User: The target is a NUDIX hydrolase from Prevotella, and the sequence below may be only one domain of it. The binder is a 94-residue minibinder.
Target sequence: MHPLEKFEYCPLCGSHHFETNGATSKKCENCGFEYFMNPSASNVAIIKNVKGEILVERRKQEPAKGMLDLPGGFAQIGETSEEGVCREVMEETGLKVVSAQYLFSLPNVYRYSGIDIHTLDMFYLCEVEDDSALSAGDDAAECMWIKPEDIHTEQFGLRSVRWGLIKFLERQDRFKSAEEAQK
Starting binder: RHHHDDDFDLDALLERFLGGIDSGDFQDTDQIIYFLMEILEELEEEAEENEDGENAEELEEIAEQLEELLMKLMRDPDNKELYEAAIELLRELQ

Modelled complex:
Amino acid sequence: MHPLEKFEYCPLCGSHHFETNGATSKKCENCGFEYFMNPSASNVAIIKNVKGEILVERRKQEPAKGMLDLPGGFAQIGETSEEGVCREVMEETGLKVVSAQYLFSLPNVYRYSGIDIHTLDMFYLCEVEDDSALSAGDDAAECMWIKPEDIHTEQFGLRSVRWGLIKFLERQDRFKSAEEAQK
Amino acid sequence: RHHHDDDFDLDALLERFLGGIDSGDFQDTDQIIYFLMEILEELEEEAEENEDGENAEELEEIAEQLEELLMKLMRDPDNKELYEAAIELLRELQ
């Protein structure tokens, strides 16, 4: 399915001559407006405390309402991915990130409002200033610290989060080695 | 069914993936795994969209098998037999 298939009309002039112009683009034959669908940037935080526990959340909204999740969300216009992950962690958990280390990215498709939203999910290993501050915010009531060995990845409703956790938990030493080689 | 660029539908994804396998274009096991993940998402979407279609149950069964293979690959990414099983599974859709 072309990612712009549902976008049948030019958003600038309303023409129905809004035609495919590439793998992920359309161009209006009436006014020349051209649009490129790129994957939305998304940030996901794997937060470890000094005890080695990982912070998980319970989803409040569809899709997968009531299942587990990691802190994260879409990048905002004008921010770096690192700034975005730190902002999302603060907003959702009340925790201040003091270190955010890029791990890997995963492509994903997120069905929302009747369309497929393609995302690039960027995973960060995060350390926080004070893991006890979690109890300070409204979102903290839906958050918990879990030891890695107690994580049941099937409880995570979003596939990219589940697979990112599997990749992280099964390959931790490989990621550390890759980072050390970059130094 | 789609008159636009088909890079993201199931048939296009299968052609790109299996063509890349046949040409030896994949040099990174993570690249293969991520491509298989995209194929799985499209398999599941196609099965849902064709709920009364002739292939819906077959697509669901293949999606379940592919997901199980992907879970094993995430735990054992160097296992050649798991890649071969996934490839063989997808060739049966061609």
């Amino acid at each position: 399915m072309h990612p712009l298939e549902k976008f049948e009309y030019c958003p600038l002039c309303g023409s129905h001559h809004f035609e495919t112009n590439g793998a992920t683009s359309k161009k209006c034959e009436n006014c020349g407006f051209e649009y490129f669908m790129n994957p939305s940037a998304s940030n996901v935080a794997i937060i470890k405390n000094v005890k080695g526990e990982i912070l998980v959340e319970r989803r409040k909204q569809e899709p997968a309402k009531g299942m587990l999740d990691l802190p994260g969300g879409f990048a905002q216009i004008g921010e770096t991915s690192e700034e975005g992950v730190c902002r999302e962690v603060m907003e959702e958990t009340g925790l201040k990130v003091v270190s955010a280390q890029y791990l890997f990215s995963l492509p994903n498709v997120y069905r929302y409002s009747g369309i497929d939203i393609h995302t690039l999910d960027m995973f960060y290993l995060c350390e926080v200033e004070d893991d006890s501050a979690l109890s300070a915010g409204d979102d903290a009531a839906e958050c918990m610290w879990i030891k890695p060995e107690d994580i049941h990845t099937e409880q995570f409703g979003l596939r990219s989060v589940r697979w990112g956790l599997i990749k992280f938990l099964e390959r931790q030493d490989r990621f550390k080695s890759a980072e050390e080689a970059q130094k | 069914r789609h008159h636009h660029d088909d890079d993201f539908d199931l048939d296009a994804l299968l052609e790109r993936f299996l063509g890349g396998i046949d040409s030896g274009d994949f040099q990174d096991t993570d690249q293969i795994i991520y491509f298989l993940m995209e194929i799985l998402e499209e398999l599941e979407e196609e099965a849902e969209e064709n709920e009364d279609g002739e292939n819906a149950e077959e697509l669901e069964e293949i999606a379940e098998q592919l997901e199980e293979l992907l879970m094993k690959l995430m735990r054992d990414p160097d296992n050649k037999e798991l890649y071969e099983a996934a490839i063989e599974l997808l060739r049966e859709l061609q």
What does the target's site look like?

Model: NUDIX hydrolases typically cleave nucleoside diphosphates linked to another group. The site centres on a helix rich in positive charge (Arg159, Arg162, Lys167, Arg174), with Trp163 and Ile166 as greasy patches and Glu170 as an acid. Beside it, strands supply Leu106, Pro107, Val109, Tyr110, Arg111 and Asp116, and loops add Met1, Pro3 and Ala23. Every structure here, and every verdict on binding, is calculated from models; none of it has been measured at the bench.

User: Round 1 is Arg75→His, in the binder's third helix. What happens?

Model: The starting design has no reliable predicted pose, so Arg75 has no contacts to compare. With the substitution, predicted affinity increases, and His75 joins the parent sequence. It hydrogen-bonds to target Thr153 and packs against Ile166. A likely reason is that an arginine sits poorly beside a helix already crowded with positive charge.

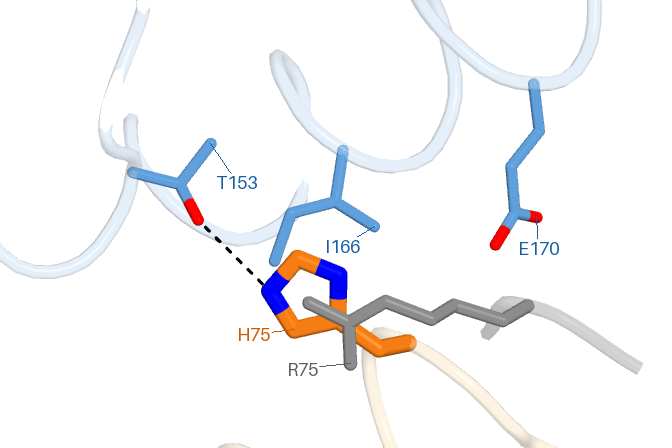
Close-up of Arg75→His with target residues Thr153, Ile166 and Glu170; the old side chain is gray, the new one orange and the target's residues blue. Each close-up shows one of several predicted models, with close polar atoms joined by dashes; some don't hold up in repeat predictions, and the text doesn't count them.

User: Round 2 is Glu41→His, in the second helix. What was Glu41 doing?

Model: Glu41 packs on target Tyr110, hydrogen-bonds to the backbone of Arg111 and forms a salt bridge with Arg159. Replacing it increases predicted affinity, so His41 is carried forward. The histidine packs across Val109, Tyr110, Arg111 and Asp116, and hydrogen-bonds to Asp116. Elsewhere, binder Glu67 loses its salt bridge with Arg162. Histidine probably suits the acidic Asp116 better than another acid does.

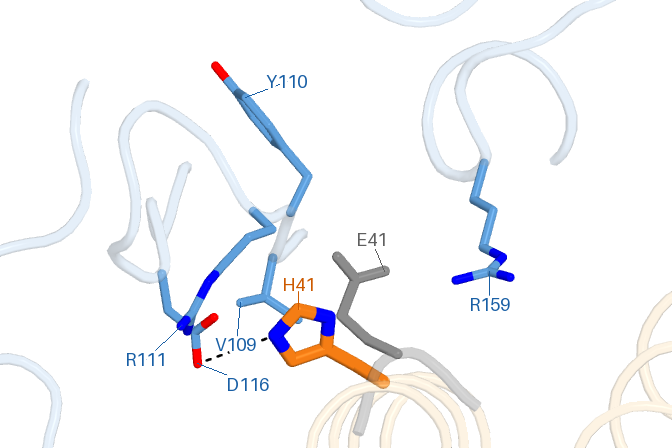
Close-up of Glu41→His with target residues Val109, Tyr110, Arg111, Asp116 and Arg159.

User: Round 3 moves one position back, with Leu40→Ala. What does the smaller side chain do?

Model: Leu40 lies against target Arg159. Predicted affinity decreases with alanine, and the parent sequence stands. Ala40 makes no lasting contact with the target, presumably because it is too short to cover the arginine. The whole pose also changes, so the lost contact may not be the full story.

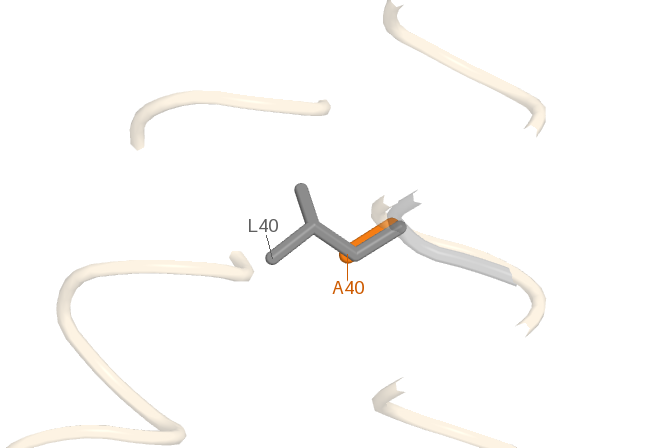
Close-up of Leu40→Ala, with the old binder laid onto the new pose; no target residue is close enough to be drawn.

User: Round 4 is Glu45→Ser, further along the same helix. What is at stake?

Model: Glu45 packs on target Arg111 and pairs with its charge, but it also sits near Asp116, another acid. Predicted affinity is essentially unchanged, and Glu45 stays. Ser45 only grazes Arg111. Losing the salt bridge may be offset by relief from the neighbouring negative charge.

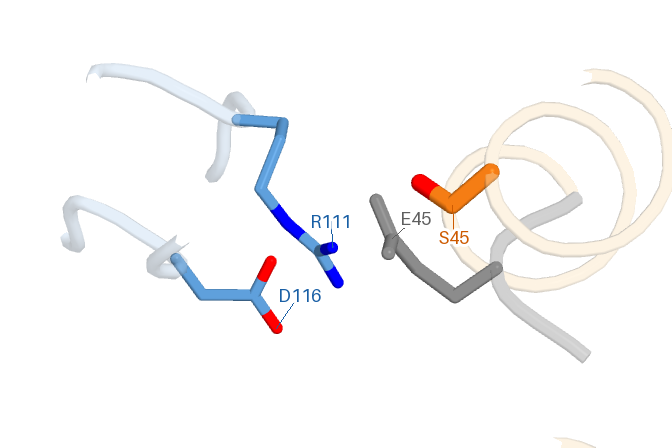
Close-up of Glu45→Ser with target residues Arg111 and Asp116.

User: Round 5 pairs Asp6→Asn, in the N-terminal loop, with His41→Trp. How do they fare?

Model: Asp6 hydrogen-bonds to the backbone of target His2, while His41 has the contacts it gained in round 2. Together the substitutions sharply decrease predicted affinity, and neither is kept. Asn6 packs on target Met1. Trp41 packs on Asn108, Val109 and Arg159, but the hydrogen bond to Asp116 is gone. The binder shifts too: Tyr34 and Leu40 gain contacts, while Phe8, Asp30 and Ile33 lose some. The missing polar partner for Asp116 is a plausible cost, though the pair can't be separated.

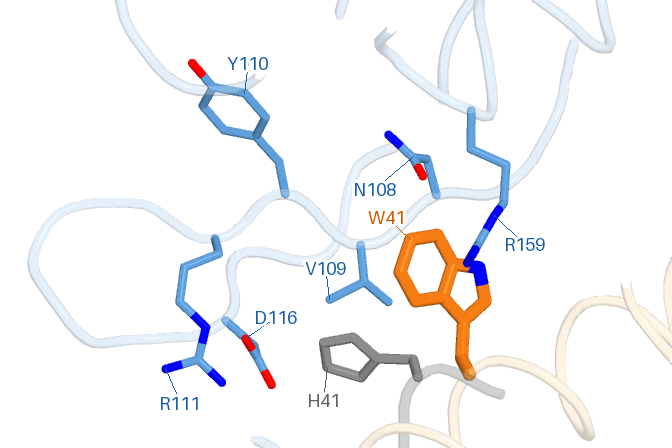
Close-up of His41→Trp with target residues Asn108, Val109, Tyr110, Arg111, Asp116 and Arg159.

User: Round 6 is Ile33→Val, a trim of one carbon in the second helix. Does that matter?

Model: Ile33 packs on target Trp163. Predicted affinity decreases, so isoleucine remains. Val33 has no steady contact with the target, and binder His41 stops packing on Arg111. The shorter side chain probably can't fill the space beside the tryptophan.

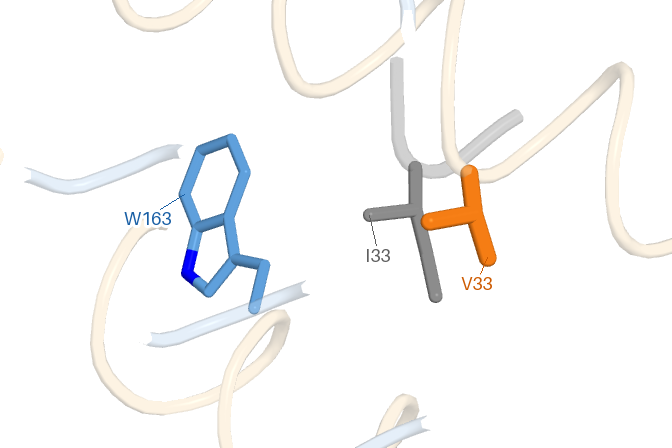
Close-up of Ile33→Val with target residue Trp163.

User: Round 7 is Phe8→Tyr, in the N-terminal loop. What does Phe8 touch?

Model: Phe8 packs on target Met1, His2, Pro3 and Ala23, and its backbone hydrogen-bonds to that of Met1. Predicted affinity barely moves, and phenylalanine is retained. Tyr8 keeps only the packing on Met1 and His2. Perhaps this loop contributes little to the prediction, since so much contact goes at so little cost.

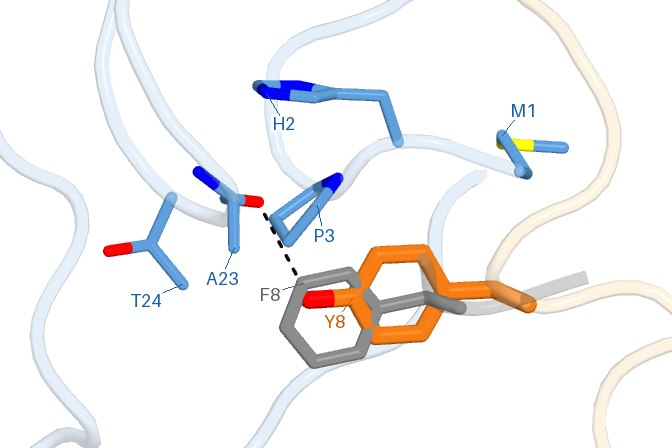
Close-up of Phe8→Tyr with target residues Met1, His2, Pro3, Ala23 and Thr24.

User: Round 8 combines Met37→Arg and Glu49→Asp, both in the second helix. What follows?

Model: Met37 packs on target Trp163; Glu49 only brushes Met1 and Arg111. The pair decreases predicted affinity and is dropped. Arg37 packs on Pro107 instead, Asp49 has no steady contact, and the pose is different. A new positive charge near the target's basic helix is a likely problem, but the companion substitution leaves some doubt.

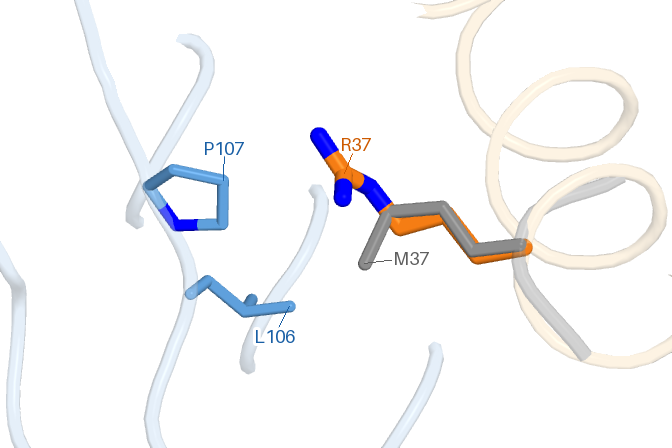
Close-up of Met37→Arg, with the old binder laid onto the new pose, and target residues Leu106 and Pro107.

User: Round 9 is Asp30→Met, near the start of the second helix. What does it replace?

Model: Asp30 packs on target Trp163 and forms a salt bridge with Lys167. Predicted affinity decreases by a large margin, and Asp30 stays. With Met30 the model finds no reliable pose, so there are no new contacts to read. Methionine can't pair with the lysine's charge, which may be part of the trouble.

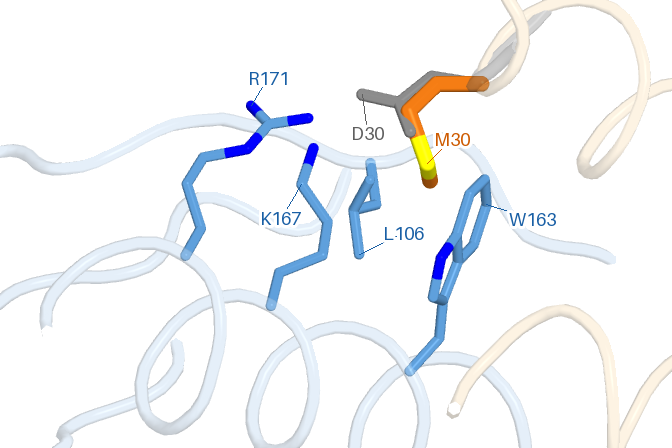
Close-up of Asp30→Met, with the variant laid onto the earlier pose, and target residues Leu106, Trp163, Lys167 and Arg171.

User: Round 10 joins Tyr34→Trp to Glu44→Gln, again in the second helix. What do those residues do?

Model: Tyr34 packs on target Pro107, Asn108 and Trp163, and Glu44 forms a salt bridge with Arg159. The result is a steep decrease in predicted affinity, so both originals remain. Trp34 packs on Leu106 and Pro107, Gln44 keeps only a hydrogen bond to Arg159, and binder Met71 no longer packs on Arg162. Neutral glutamine gives up the charge pairing, a plausible part of the loss, but the two effects aren't isolated.

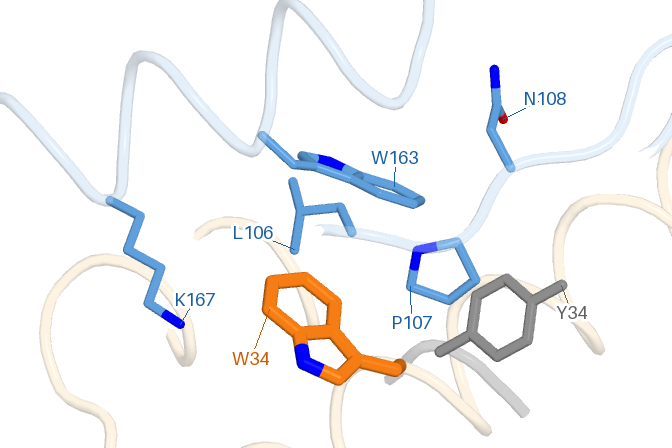
Close-up of Tyr34→Trp with target residues Leu106, Pro107, Asn108, Trp163 and Lys167.

User: Round 11 is Met74→Leu, in the third helix. Are the two interchangeable?

Model: Met74 packs on target Trp163 and Ile166. Predicted affinity decreases with leucine, and methionine is kept. Yet Leu74 touches the same two residues. Tyr34 gains packing on Leu106 while His41 loses it on Arg111, and these small shifts don't clearly explain the result.

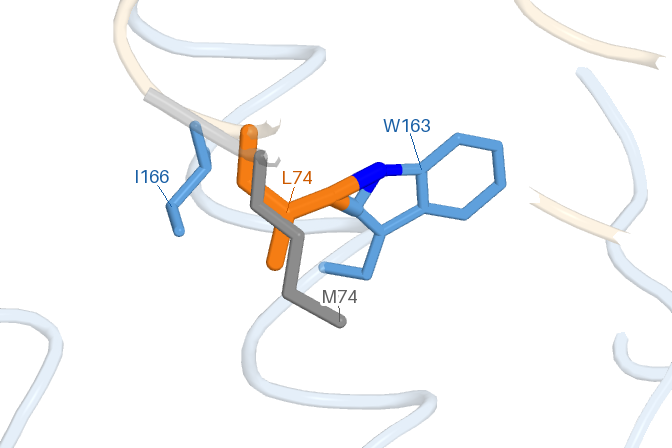
Close-up of Met74→Leu with target residues Trp163 and Ile166.

User: Round 12 takes Glu67→Asp and Leu70→Gly together, both in the third helix. What changes?

Model: Glu67 forms a salt bridge with target Arg159, and Leu70 has no steady contact. Predicted affinity increases, and both substitutions enter the parent sequence. Asp67 pairs with Arg159 and Arg162 and hydrogen-bonds to Trp163, while Gly70 just grazes Trp163. As the binder shifts, Leu36, Met37 and Glu38 gain packing, whereas Phe8 loses its backbone bond and Asp30 its contacts with Trp163 and Lys167. An acid meeting two arginines is a reasonable explanation, but the glycine's share is unknown.

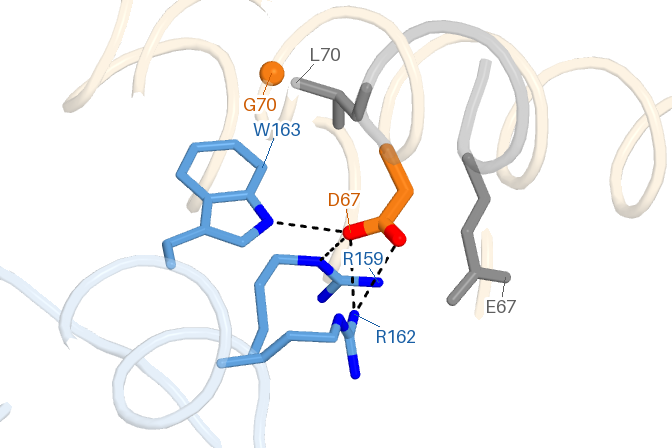
Close-up of Glu67→Asp and Leu70→Gly with target residues Arg159, Arg162 and Trp163.

User: Round 13 is Met37→Phe with Glu45→Gly. What does the new parent sequence have there?

Model: Met37 now packs on target Arg159, Ser160 and Trp163, and Glu45 holds its salt bridge with Arg111. Predicted affinity decreases, and neither substitution is adopted. Phe37 keeps those contacts and adds Pro107; Gly45 has none. Losing the salt bridge is an incomplete explanation, since Ser45 lost it too at no clear cost.

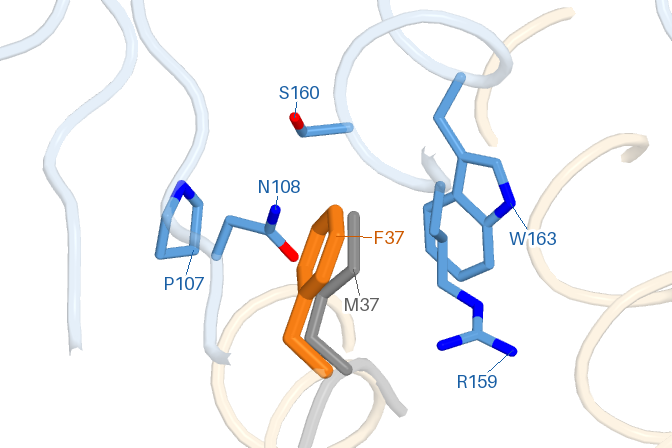
Close-up of Met37→Phe with target residues Pro107, Asn108, Arg159, Ser160 and Trp163.

User: Round 14 is Leu40→Ile plus His75→Val. What are the starting contacts?

Model: Leu40 packs on target Arg159 and Trp163; His75 packs on and hydrogen-bonds to Glu170. Predicted affinity increases, so Ile40 and Val75 are carried forward. Ile40 touches the same residues, and Val75 keeps the packing on Glu170 without the hydrogen bond. Nothing in these contacts accounts for the gain.

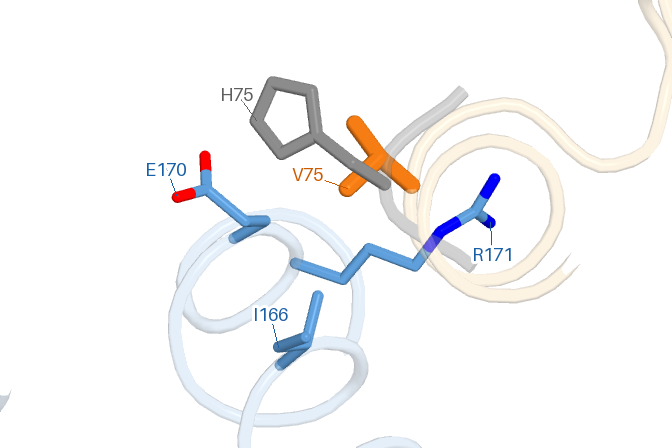
Close-up of His75→Val with target residues Ile166, Glu170 and Arg171.

User: Round 15 is Asp9→Ser, in the loop, and Met71→Ala, in the third helix. What do they do?

Model: Asp9 merely skims target Met1, while Met71 packs on Arg162, Trp163 and Ile166. Predicted affinity stays level, and the parent sequence is left as it is. Ser9 behaves like Asp9, and Ala71 only lightly touches Trp163 and Ile166. Asp67 gains packing on Arg159, which may compensate for the smaller side chain.

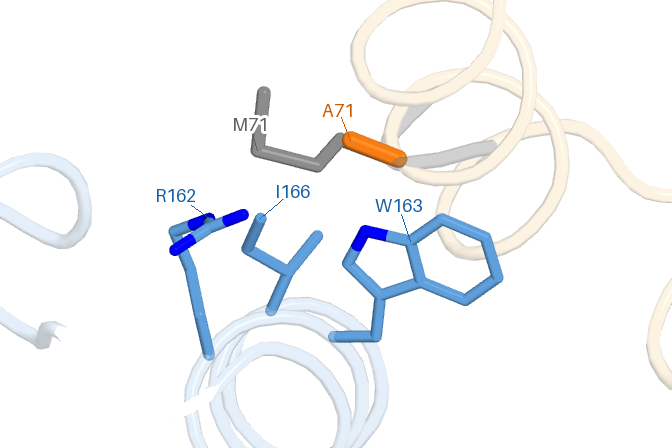
Close-up of Met71→Ala with target residues Arg162, Trp163 and Ile166.

User: Round 16 is Asp7→Glu, in the loop, with Met74→Ser. What is Met74 touching by this stage?

Model: It packs on target Leu106, Trp163, Ile166 and Lys167, while Asp7 has no steady contact. Predicted affinity is about the same, and neither substitution is taken up. Glu7 is still without contacts, and Ser74 has only a hydrogen bond from its backbone to Lys167. Met71 swaps packing on Arg162 for Thr153, and Val75 reaches Ile166 and Lys167. Those neighbours may make up for the lost methionine.

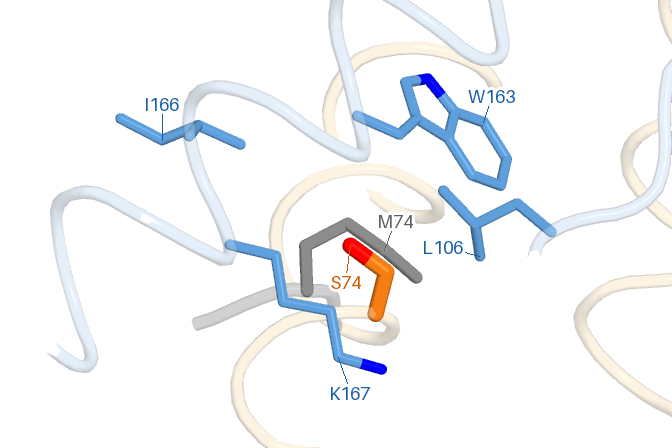
Close-up of Met74→Ser with target residues Leu106, Trp163, Ile166 and Lys167.

User: Which sequence stands as the best overall?

Model: The one from round 14, carrying Ile40, His41, Asp67, Gly70 and Val75. Its predicted affinity is far above the starting design's, and its modelled interface is now confident.
Final binder: RHHHDDDFDLDALLERFLGGIDSGDFQDTDQIIYFLMEIIHELEEEAEENEDGENAEELEEIAEQLDELGMKLMVDPDNKELYEAAIELLRELQ

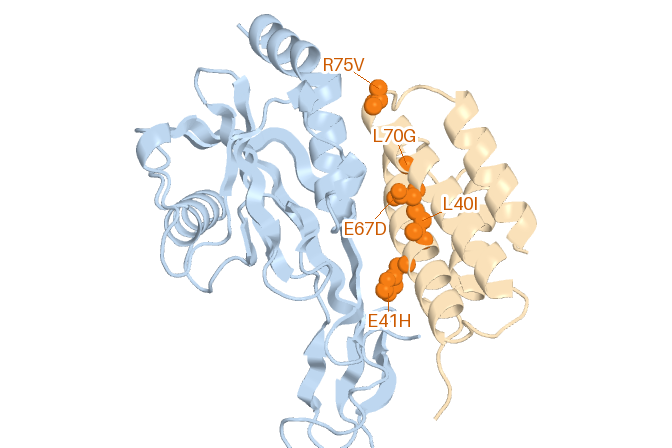
The whole final complex, with the target pale blue, the binder pale orange and the side chains that differ from the start shown as orange spheres.

User: So what does this target want from a binder?

Model: The predictions favor acids facing the basic helix. Asp67 pairs with Arg159 and Arg162, and Glu44 with Arg159, though both positions were tested only alongside other substitutions. Around Trp163 they favor snug, greasy side chains: Ile33 rather than valine, and a branched residue at 40, where alanine does worse. Met37 is preferred to arginine or phenylalanine, though each came with a companion. At 74, leucine does worse than methionine, but serine, paired with Glu7, costs nothing clear, so bulk alone isn't the rule.

On the strand side, His41 fits Asp116 better than glutamate, and probably better than tryptophan. Glu45 pairs with Arg111 but seems dispensable, since serine holds steady. Position 75 does better without arginine, with valine following histidine, although Ile40 arrived alongside that valine.

What to avoid is added positive charge near the basic helix, oversized aromatics where a polar contact matters, and methionine in place of Asp30. That last warning comes with a caveat: Asp30's own contacts vanish in round 12 while predicted affinity rises, so its role remains unclear. The N-terminal loop looks more forgiving, as Tyr8 changes little.